# Reading a Binding Site, One Substitution at a Time

The target is a thioredoxin-like fold domain-containing protein from a Caldilineaceae bacterium, and the binder is an antibody Fv, one heavy-chain and one light-chain variable domain. The site poses a mixed chemical problem. Pro27, Ile28, Val30, Tyr31 and Pro84 offer a greasy, partly aromatic surface, while Glu34 and Glu37 add negative charge on a neighbouring helix. Around them lie His25, His33 and a loop containing Phe65 and Ala66. A binder has to bury the greasy part without leaving the acids unsatisfied.

Everything here, structures and binding outcomes alike, is computed; nothing has been measured in a laboratory.

Target sequence: MIPNNIRVDDIYIDDICVDIYVADHCPICVYSHEMAEFIRAQFPAVILRVINIEAGRELIPEAVFATPTYMLNGRVWSLGNPSPAQVSEKLHRLLVETGREEVTT

Starting binder, heavy chain then light chain: VH: EVQLVESGGGLVKPGGSLRLSCAASGFTFSDYIMSWVRQTPEKRLEWVATITPSGRGTYFPDSVQGRFTISRDNAKNSLYLQMNSLRAEDTAVYYCARNGYFEDFVLFPSWGQGTTVTVSS VL: DIVMTQTPLSLSVTPGQPASISCKSSQSLFDPIYNYLLNWYLQKPGQSPQLLIYLASNRASGVPDRFSGSGSGTDFTLKISRVEAEDVGVYYCLQALEFPLTFGGGTKVEIK

Predicted complex (target, then binder):
């Protein structure tokens, strides 16, 4: 996890992972797919996954019992779709805190 | 104010094709999911198609899947419904409908005035 | 597919009297995020449908407070506390829980 060659003044950088849980017959999830495209385009440093709870390919966390559900680094971030403004504010702040984006002056 | 104006309806023989258009104004068209809903002569309402803001996601009931195509041109604020292999049961008034925004997208708060499609020999 | 059944098929009401319309779904419309994904629409004569009630009980913007929605599970009701002449038309429920989106068959309300 922590690189040995980053011992001086470097800030330890953690990945920012967003998981969006969706289902095939979920009308509300239509906007979730558009939100995923928005995040991919505006925040390329974020590791984004769209996970279909009906596909059977992944373990579904116990916290995910409704769709859409947005998880950020393994914790529930939003039940239902957040707005693009809410997403931008949250991800921008986290990228600044992890040293992946400069603070704008 | 939101305005949706449908056009392109008419009389067509079974097996024929029609393309419906919907001109949108009074809102940021490219932000909204758009849908087509039809009303049969018996006054039943049937959902026909839904398209995502980007145009890349489309959704249809089985009754029209493979025969109808929904598309949009966000630069022209226009929604389209291409109807192929038309059948008598496709006879209806076709409404352009704007879905809600974000979590409200399952609503149809705004409807056009409709355009009539008649499929008859 | 979720089947939506409306009763009665038609209703004749003396002006000023209450009206009640039932909508029943073939399965529960409960959603853990939004509660009940059930909407009501009115189509006045010669007009397109207009939204009245969303999420079972919330009035849409501009809808008079004489309209109210209630219900849970599979059973939903639209009530008009005092019917006015402008309330004539056909009322439809819509489930938005899953694709395909499905409407009830409609309830025609007339003034007697």
């Amino acid at each position: 996890m922590i690189p040995n060659n980053i011992r001086v003044d470097d800030i330890y950088i953690d990945d920012i992972c967003v998981d969006i849980y969706v289902a095939d017959h979920c009308p509300i999830c239509v906007y979730s797919h558009e939100m995923a495209e928005f995040i991919r385009a505006q925040f390329p440093a974020v590791i984004l996954r769209v996970i279909n709870i009906e596909a059977g390919r992944e373990l579904i966390p116990e916290a995910v019992f409704a769709t859409p559900t947005y998880m950020l680094n393994g914790r529930v971030w939003s039940l239902g779709n957040p707005s693009p403004a809410q997403v931008s504010e949250k991800l921008h702040r986290l990228l600044v805190e992890t040293g992946r984006e400069e603070v704008t002056t | 104010e939101v305005q949706l104006v449908e056009s392109g309806g008419g009389l067509v023989k079974p097996g024929g094709s029609l393309r419906l258009s919907c001109a949108a104004s009074g809102f940021t068209f490219s932000d909204y999911i758009m849908s087509w809903v039809r009303q049969t002569p018996e006054k039943r309402l049937e959902w026909v198609a839904t398209i995502t803001p980007s145009g890349r996601g489309t959704y249809f009931p089985d009754s029209v899947q493979g025969r109808f195509t929904i598309s949009r041109d966000n630069a022209k604020n226009s929604l389209y419904l291409q109807m192929n292999s038309l059948r008598a049961e496709d006879t209806a008034v076709y409404y352009c409908a704007r879905n809600g925004y974000f979590e409200d997208f399952v609503l149809f708060p705004s409807w056009g005035q409709g355009t009539t499609v008649t499929v008859s020999s | 597919d979720i089947v939506m059944t409306q009763t009665p098929l038609s209703l004749s009401v003396t002006p000023g009297q209450p009206a009640s319309i039932s909508c029943k779904s073939s399965q529960s419309l409960f959603d853990p995020i939004y509660n009940y994904l059930l909407n009501w629409y009115l189509q006045k004569p010669g007009q397109s449908p207009q939204l009245l009630i969303y999420l079972a009980s919330n009035r849409a913007s501009g809808v008079p407070d004489r309209f109210s929605g209630s219900g849970s599970g599979t059973d939903f009701t639209l009530k008009i506390s005092r019917v006015e002449a402008e309330d004539v038309g056909v009322y439809y429920c819509l489930q938005a829980l899953e694709f395909p989106l499905t409407f009830g068959g409609g309830t025609k309300v007339e003034i007697k």

Residues are numbered sequentially along each chain, not by an antibody scheme. The template is the design that each round modifies; a variant replaces it only if it is predicted to bind better.

In the starting template, the heavy chain covers the Glu34 and Glu37 helix with its second loop, CDR-H2, and reaches the greasy surface with its third, CDR-H3. The light chain covers the His25 to Pro27 stretch and the Phe65 loop.

## Round 1: heavy-chain F102L

Phe102 sits in CDR-H3, where its ring rests against the target's Pro84. The substitution keeps the side chain hydrophobic but removes the aromatic ring.

In comparison to the template, the binder carrying F102L shows no real change in predicted affinity for the target, so the template stays as it is. Leu102 now leans on Tyr31 and Ser83 instead of Pro84. Probably one modest hydrophobic contact has simply been traded for another.

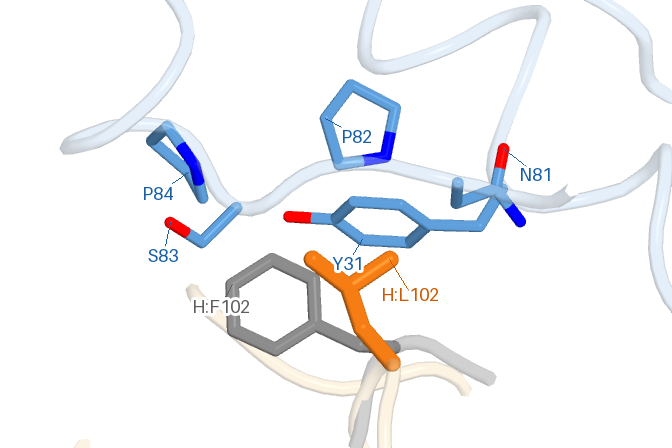
Close-up of heavy-chain F102L near target Tyr31, Asn81, Pro82, Ser83 and Pro84, with the old side chain gray, the new one orange and the target blue. Throughout, dashed lines are the polar contacts of just the one model drawn; some don't hold up in repeat predictions, and the text doesn't count them.

## Round 2: light-chain F99V

Phe99 lies in the third light-chain loop, CDR-L3. It packs against the target's His25, Cys26, Pro27 and Val30, and its backbone hydrogen-bonds to the backbone of His25. Valine is also hydrophobic, but much smaller and not aromatic.

One would expect the F99V variant, compared with the template, to bind the target far more weakly, and the template is kept. The model does not settle on a reliable placement for this variant, so its new contacts cannot be read. The likely reason is that valine offers too little surface to replace the ring.

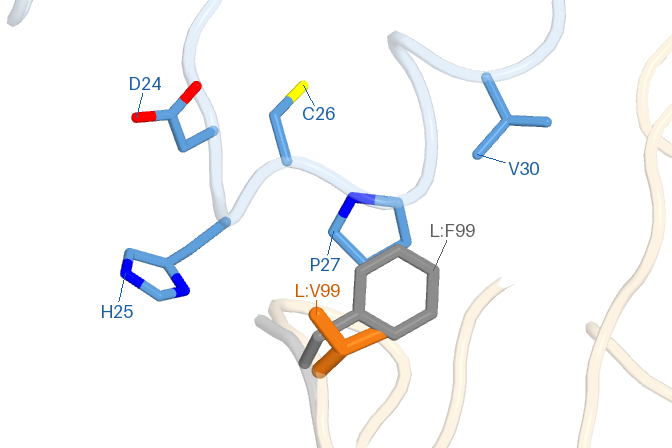
Close-up of light-chain F99V, laid onto the earlier design's pose, with target Asp24, His25, Cys26, Pro27 and Val30.

## Round 3: heavy-chain Y101D

Tyr101, in CDR-H3, makes only marginal contact with the target's Tyr31 and Pro84. Aspartate replaces its large aromatic side chain with a short, negatively charged one.

When Y101D is evaluated, the binder is predicted to bind more weakly than the template, which carries on unchanged. Asp101 just grazes Tyr31. Elsewhere, Ser54 gains a hydrogen bond to Glu37, Asn99 gains one to Tyr31, and Phe102 reaches Glu34, while Val106 loses Pro27. The gains evidently do not compensate; a negative charge is probably a poor substitute for an aromatic ring on a surface that already carries acids.

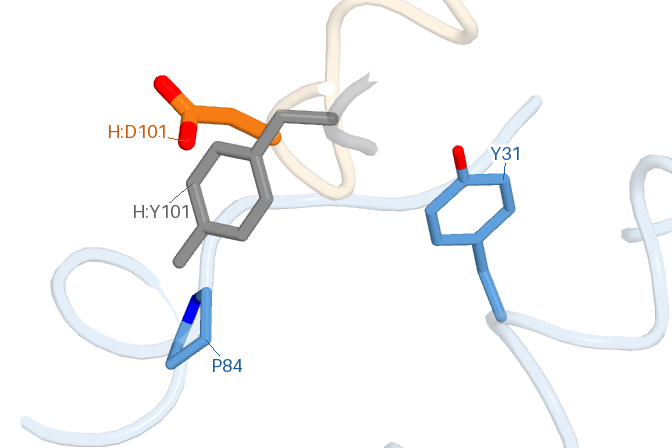
Close-up of heavy-chain Y101D with target Tyr31 and Pro84.

## Round 4: heavy-chain R56F

Arg56, in CDR-H2, forms a salt bridge with the target's Glu37 and packs along it. Phenylalanine removes the positive charge altogether.

If R56F is engineered into this binder, the target is predicted to find it an essentially unchanged partner. The template keeps its arginine. Phe56 makes no lasting contact with the target, and Val106 again loses Pro27. That so visible a salt bridge can vanish at so little predicted cost suggests that it contributes little overall, perhaps because charged groups must give up water to pair.

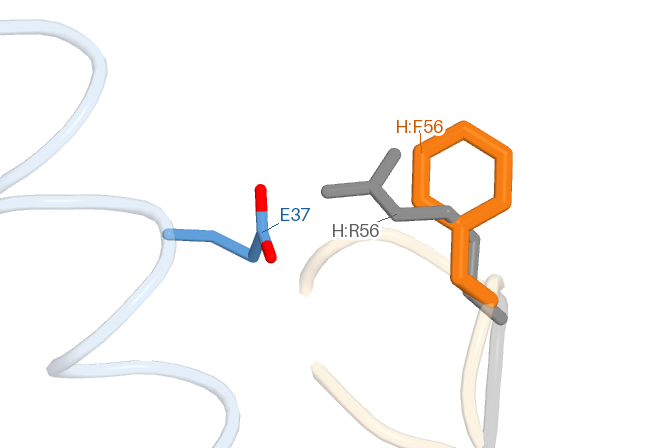
Close-up of heavy-chain R56F with target Glu37.

## Round 5: heavy-chain F102H with light-chain F99R

Two substitutions arrive together. Phe102 touches Pro84 from the heavy chain; Phe99 packs over His25, Cys26, Pro27 and Val30 from the light chain, with its backbone bonded to His25. Histidine is a more polar ring, and arginine is long and positively charged.

In this binder, the pair is predicted to reduce binding severely, and neither substitution is carried forward. No trustworthy pose emerges, so there are no new contacts to interpret. Losing the ring at light-chain 99 is a plausible cause, given the valine result there, but this round cannot divide the blame.

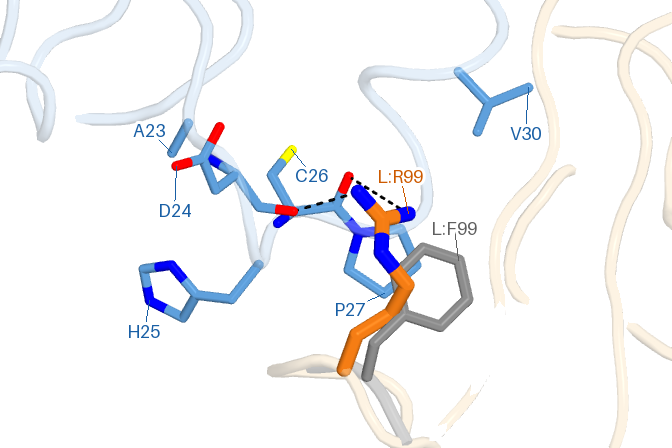
Close-up of light-chain F99R with target Ala23, Asp24, His25, Cys26, Pro27 and Val30.

## Round 6: heavy-chain P53Y

Pro53, in CDR-H2, packs against the target's Glu34. Tyrosine is much larger and brings a hydroxyl group.

Next to the template, the binder carrying P53Y shows a predicted loss of affinity for the target, and proline stays in place. Tyr53 still packs against Glu34 but gains no hydrogen bond to it, and Val106 loses Pro27. These contacts only partly explain the result; the added bulk may be awkward to fit here.

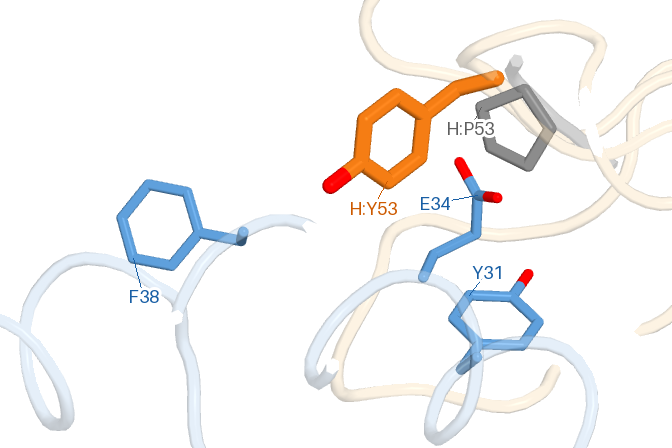
Close-up of heavy-chain P53Y with target Tyr31, Glu34 and Phe38.

## Round 7: heavy-chain P53S with heavy-chain R56S

Both substitutions fall in CDR-H2. Pro53 packs against Glu34, and Arg56 packs against and salt-bridges Glu37. Serine is small and polar, and carries no charge.

One would expect the P53S and R56S variant, compared with the template, to bind the target more tightly. Both serines are therefore carried forward in a new template. Ser53 hydrogen-bonds to Glu34 through both its backbone and its side chain, and Ser56 hydrogen-bonds to Glu37. Ser54 switches its bonding from Glu34 to Glu37, Thr52 loses its bond to Glu34, and Ile33 and Phe102 now pack against Glu34. Small hydroxyl groups probably suit these carboxylates well, but the two serines share the credit.

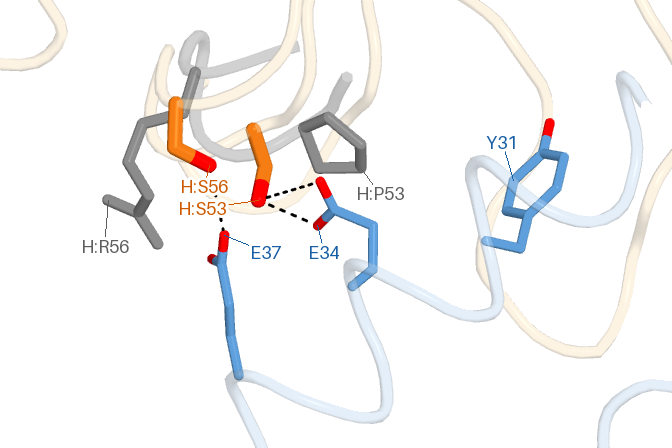
Close-up of heavy-chain P53S and R56S with target Tyr31, Glu34 and Glu37.

## Round 8: heavy-chain G100W

Gly100, in CDR-H3, has no side chain; its backbone hydrogen-bonds to the target's Tyr31. Tryptophan puts the largest natural side chain at this spot.

Evaluated in the same way, G100W gives a binder predicted to bind more weakly than the template, so glycine remains. Trp100 merely skims Tyr31 and the backbone hydrogen bond is gone. Light-chain Tyr34 also loses its hydrogen bond to the backbone of Asn81. The likely problem is bulk where the loop previously had none.

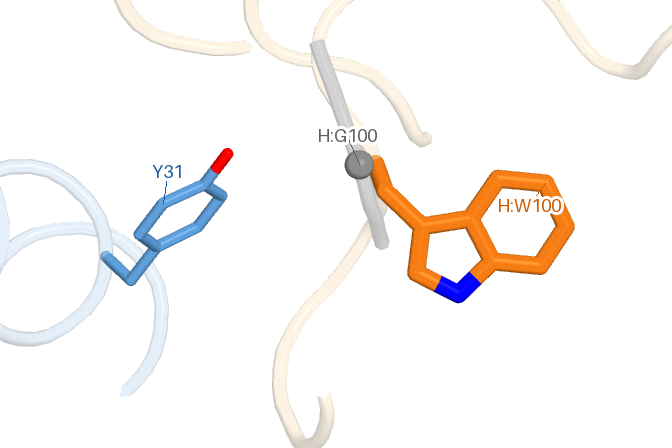
Close-up of heavy-chain G100W with target Tyr31.

## Round 9: light-chain Y34F

Tyr34, in CDR-L1, does two jobs: it packs against the target's Ile28, and its side chain hydrogen-bonds to the backbone of Asn81. Phenylalanine keeps the ring and drops only the hydroxyl.

If Y34F is engineered into this binder, the target is predicted to find it a looser partner, and tyrosine is retained. Phe34 still packs against Ile28, but the bond to Asn81 disappears. Because the change is so small, the missing hydroxyl is the natural suspect.

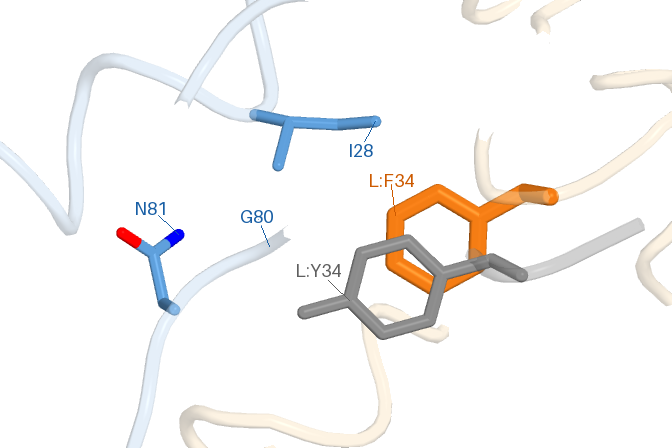
Close-up of light-chain Y34F with target Ile28, Gly80 and Asn81.

## Round 10: heavy-chain I33L with heavy-chain Y59N

Ile33, in CDR-H1, packs against the target's Val30, Tyr31 and Glu34. Tyr59, in CDR-H2, packs against Val30. Leucine is a close relative of isoleucine, whereas asparagine is smaller and polar.

In this binder, the two substitutions together are predicted to reduce binding sharply, and the template keeps both original residues. Leu33 holds all three of its partners, while Asn59 has only a faint contact with Val30. That points towards the lost tyrosine ring, although the pair was never separated and a subtler misfit of leucine remains possible.

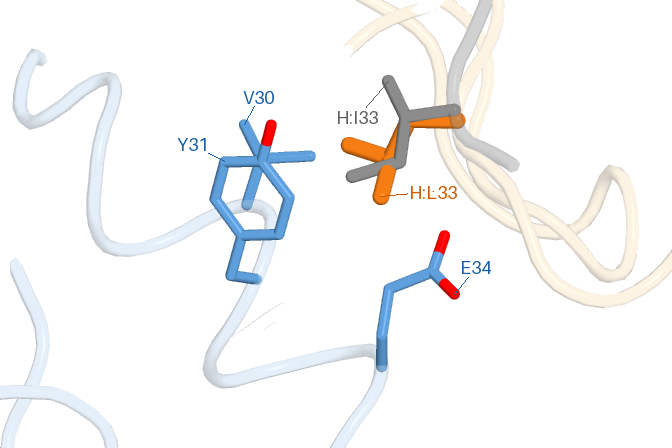
Close-up of heavy-chain I33L with target Val30, Tyr31 and Glu34.

## Round 11: heavy-chain D104K

Asp104, in CDR-H3, has no stable contact with the target in this template. Lysine reverses its charge and lengthens the side chain.

Set against the template, the binder carrying D104K shows a predicted loss of affinity for the target, and aspartate stays. Lys104 has no stable contact either, so the contacts do not explain the drop.

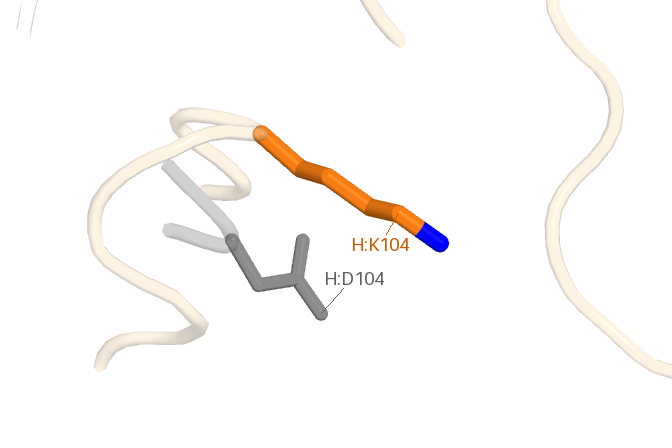
Close-up of heavy-chain D104K, with no target residue close enough to be drawn.

## Round 12: light-chain F99W

Phe99 still packs against the target's His25, Cys26, Pro27 and Val30, with its backbone bonded to that of His25. Tryptophan stays aromatic and is larger.

One would expect the F99W variant, compared with the template, to bind the target more tightly, and Trp99 joins the two serines in the new template. The backbone bond to His25 persists, as does packing against His25 and Pro27, though the contacts with Cys26 and Val30 are no longer seen. The count of neighbours therefore does not explain the gain; the broader aromatic surface over His25 and Pro27 may.

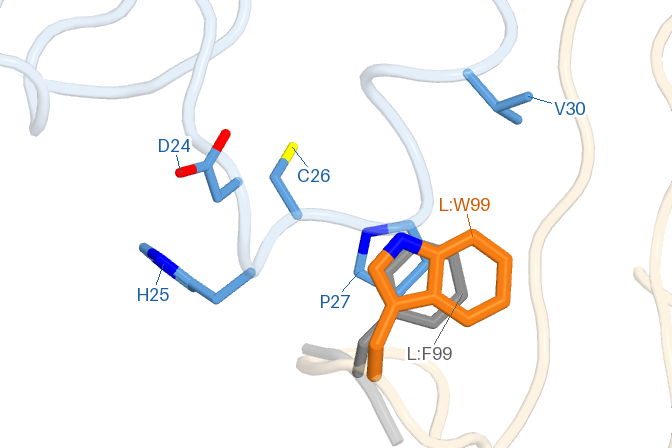
Close-up of light-chain F99W with target Asp24, His25, Cys26, Pro27 and Val30.

## Round 13: heavy-chain G57F

Gly57, in CDR-H2, has no lasting contact with the target. Phenylalanine gives this bare position a large aromatic side chain.

Evaluated against the template, G57F yields a binder predicted to bind more strongly, and Phe57 is carried forward. It packs against the target's His33, which the template had not been using, while Thr52 loses its packing against Glu34. The gain probably comes from this added ring-to-ring contact.

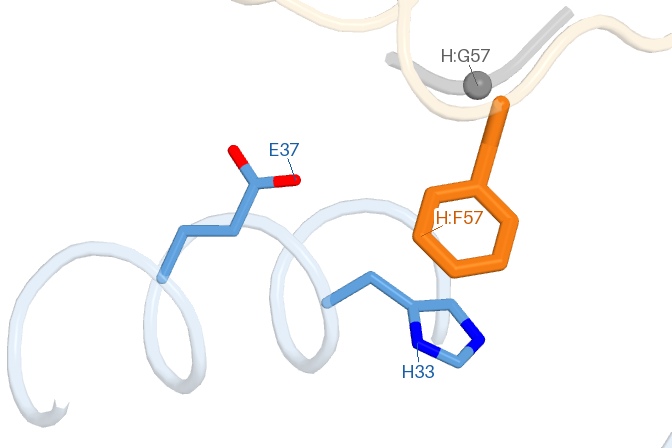
Close-up of heavy-chain G57F with target His33 and Glu37.

## Round 14: heavy-chain S53A with light-chain L37F

Ser53 hydrogen-bonds to the target's Glu34 through both backbone and side chain. Leu37, in CDR-L1, packs against Ile28. Alanine strips the hydroxyl from position 53, and phenylalanine enlarges position 37.

If S53A and L37F are engineered in together, the target is predicted to find the binder a looser partner. The template keeps Ser53 and Leu37. Ala53 retains only the backbone bond, Phe37 still packs against Ile28, and Thr52 regains its packing against Glu34. The lost side-chain bond is a reasonable explanation, but a cost from Phe37 cannot be excluded.

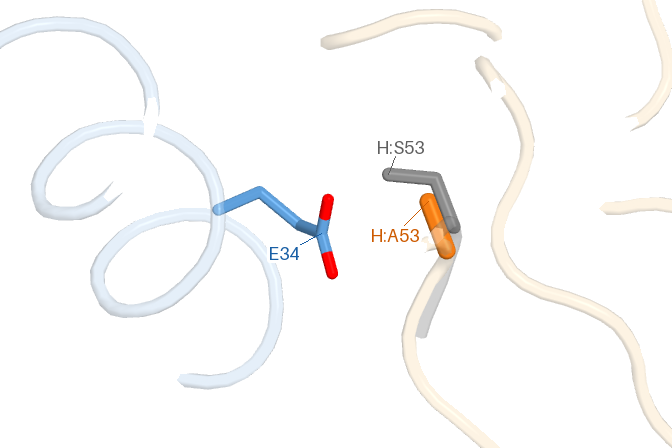
Close-up of heavy-chain S53A with target Glu34.

## Round 15: heavy-chain Y101N with light-chain E98D

In the current template Tyr101 packs against the target's Pro84, while light-chain Glu98, in CDR-L3, lies at the fringe of His25 and Pro27. Asparagine is smaller and polar; aspartate is a shorter acid.

In this binder, the pair is predicted to reduce binding, and neither change is kept. Asp98 gains a hydrogen bond to His25 and packs against it, but Asn101 only brushes Tyr31. Phe102 picks up Tyr31, and Phe105 picks up Pro27 and Ile28. Asp104, meanwhile, loses Ile28, Tyr31 and a hydrogen bond to Asn81. Losing the Tyr101 ring may be the main cost, as the earlier aspartate result would suggest, but the two effects are not separated.

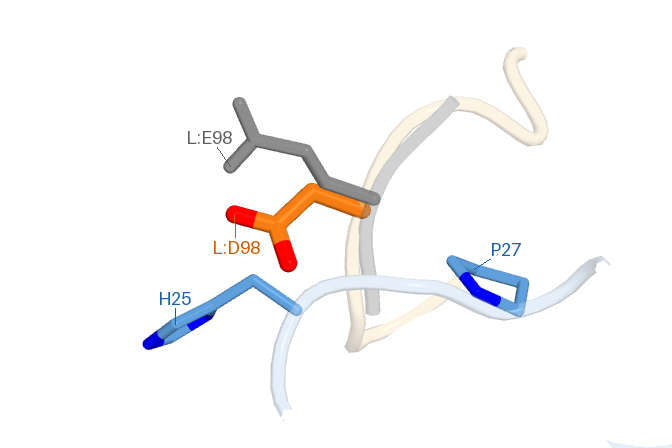
Close-up of light-chain E98D with target His25 and Pro27.

## Round 16: heavy-chain S53K

Ser53 again starts with its backbone and side-chain hydrogen bonds to Glu34. Lysine brings a long, positively charged side chain towards that negative residue.

Relative to the template, the binder carrying S53K shows a large predicted loss of affinity for the target, and serine stays. Lys53 keeps the backbone bond and packs against Glu34, yet no salt bridge appears. Thr52 also packs against Glu34, while Tyr101 loses Pro84. Opposite charge alone seems not to make up for the compact serine's hydrogen bond.

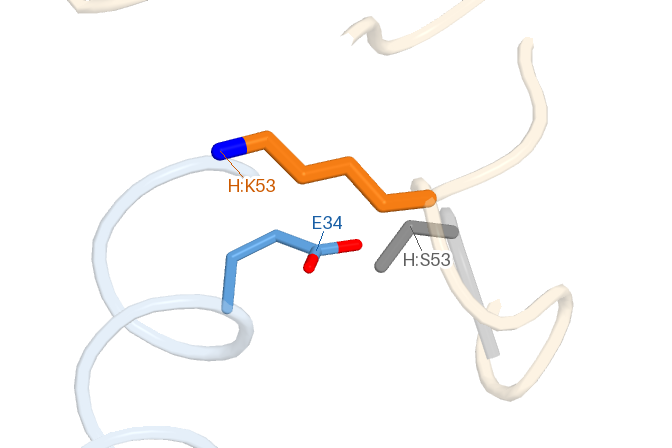
Close-up of heavy-chain S53K with target Glu34.

## Round 17: heavy-chain S53I

The same serine, with the same two bonds to Glu34, is now exchanged for isoleucine, which is bulkier and purely hydrophobic.

One would expect the S53I variant, compared with the template, to bind the target far more weakly, so Ser53 is retained. Ile53 keeps the backbone bond and packs against Glu34. Thr52 adds a hydrogen bond and packing to Glu34, and Phe102 packs against Tyr31. Despite these gains the prediction is poor, probably because a greasy side chain is badly matched to a charged carboxylate.

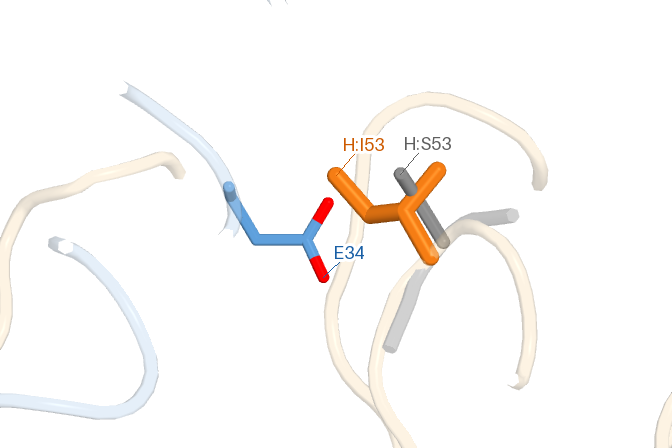
Close-up of heavy-chain S53I with target Glu34.

## The final design

The overall best is the template from round 13, carrying heavy-chain P53S, R56S and G57F and light-chain F99W. It is predicted to bind far better than the starting design, with a confidently modelled interface.

Final binder, heavy chain then light chain: VH: EVQLVESGGGLVKPGGSLRLSCAASGFTFSDYIMSWVRQTPEKRLEWVATITSSGSFTYFPDSVQGRFTISRDNAKNSLYLQMNSLRAEDTAVYYCARNGYFEDFVLFPSWGQGTTVTVSS VL: DIVMTQTPLSLSVTPGQPASISCKSSQSLFDPIYNYLLNWYLQKPGQSPQLLIYLASNRASGVPDRFSGSGSGTDFTLKISRVEAEDVGVYYCLQALEWPLTFGGGTKVEIK

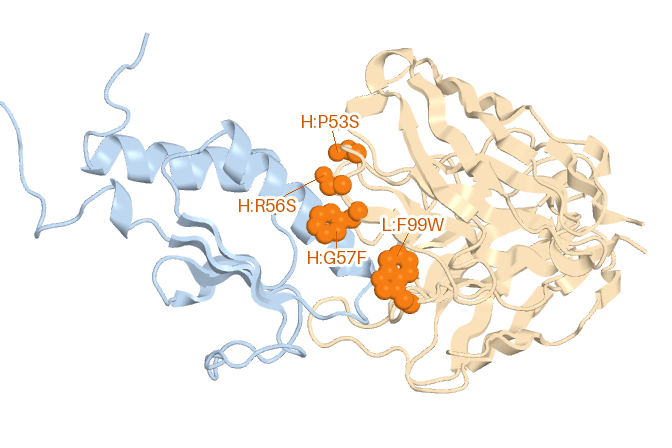
The whole final complex, target pale blue and binder pale orange, with the side chains that differ from the start as orange spheres.

## What this target wants from a binder

The predictions favor a large aromatic side chain at light-chain 99, over His25 and Pro27. Tryptophan does better than phenylalanine and valine much worse; arginine also fails, though only in a pair. At light-chain 34 they favor tyrosine, whose ring meets Ile28 and whose hydroxyl reaches the backbone of Asn81.

Facing Glu34, they favor a small hydrogen-bonding residue at heavy-chain 53. Serine arrives with a partner change, so its own gain is not isolated, but lysine and isoleucine are each far worse in its place. Alanine is also worse, in a pair. Near Glu37, a salt bridge from position 56 looks dispensable, and serine is acceptable there alongside Ser53.

Aromatic residues also look valuable at heavy-chain 57, against His33, and at 101, near Pro84. Tyr59, against Val30, is probably worth keeping, though the evidence is shared with a change at 33. Position 102 tolerates leucine as well as phenylalanine. Glycine is preferred at 100, and aspartate over lysine at 104, for reasons the contacts leave open.

What to avoid, then, is shrinking the rings that cover the greasy surface, crowding the loop at Gly100, and assuming that a positive charge beside a glutamate must help. Whether these preferences hold for real molecules is a question for experiment.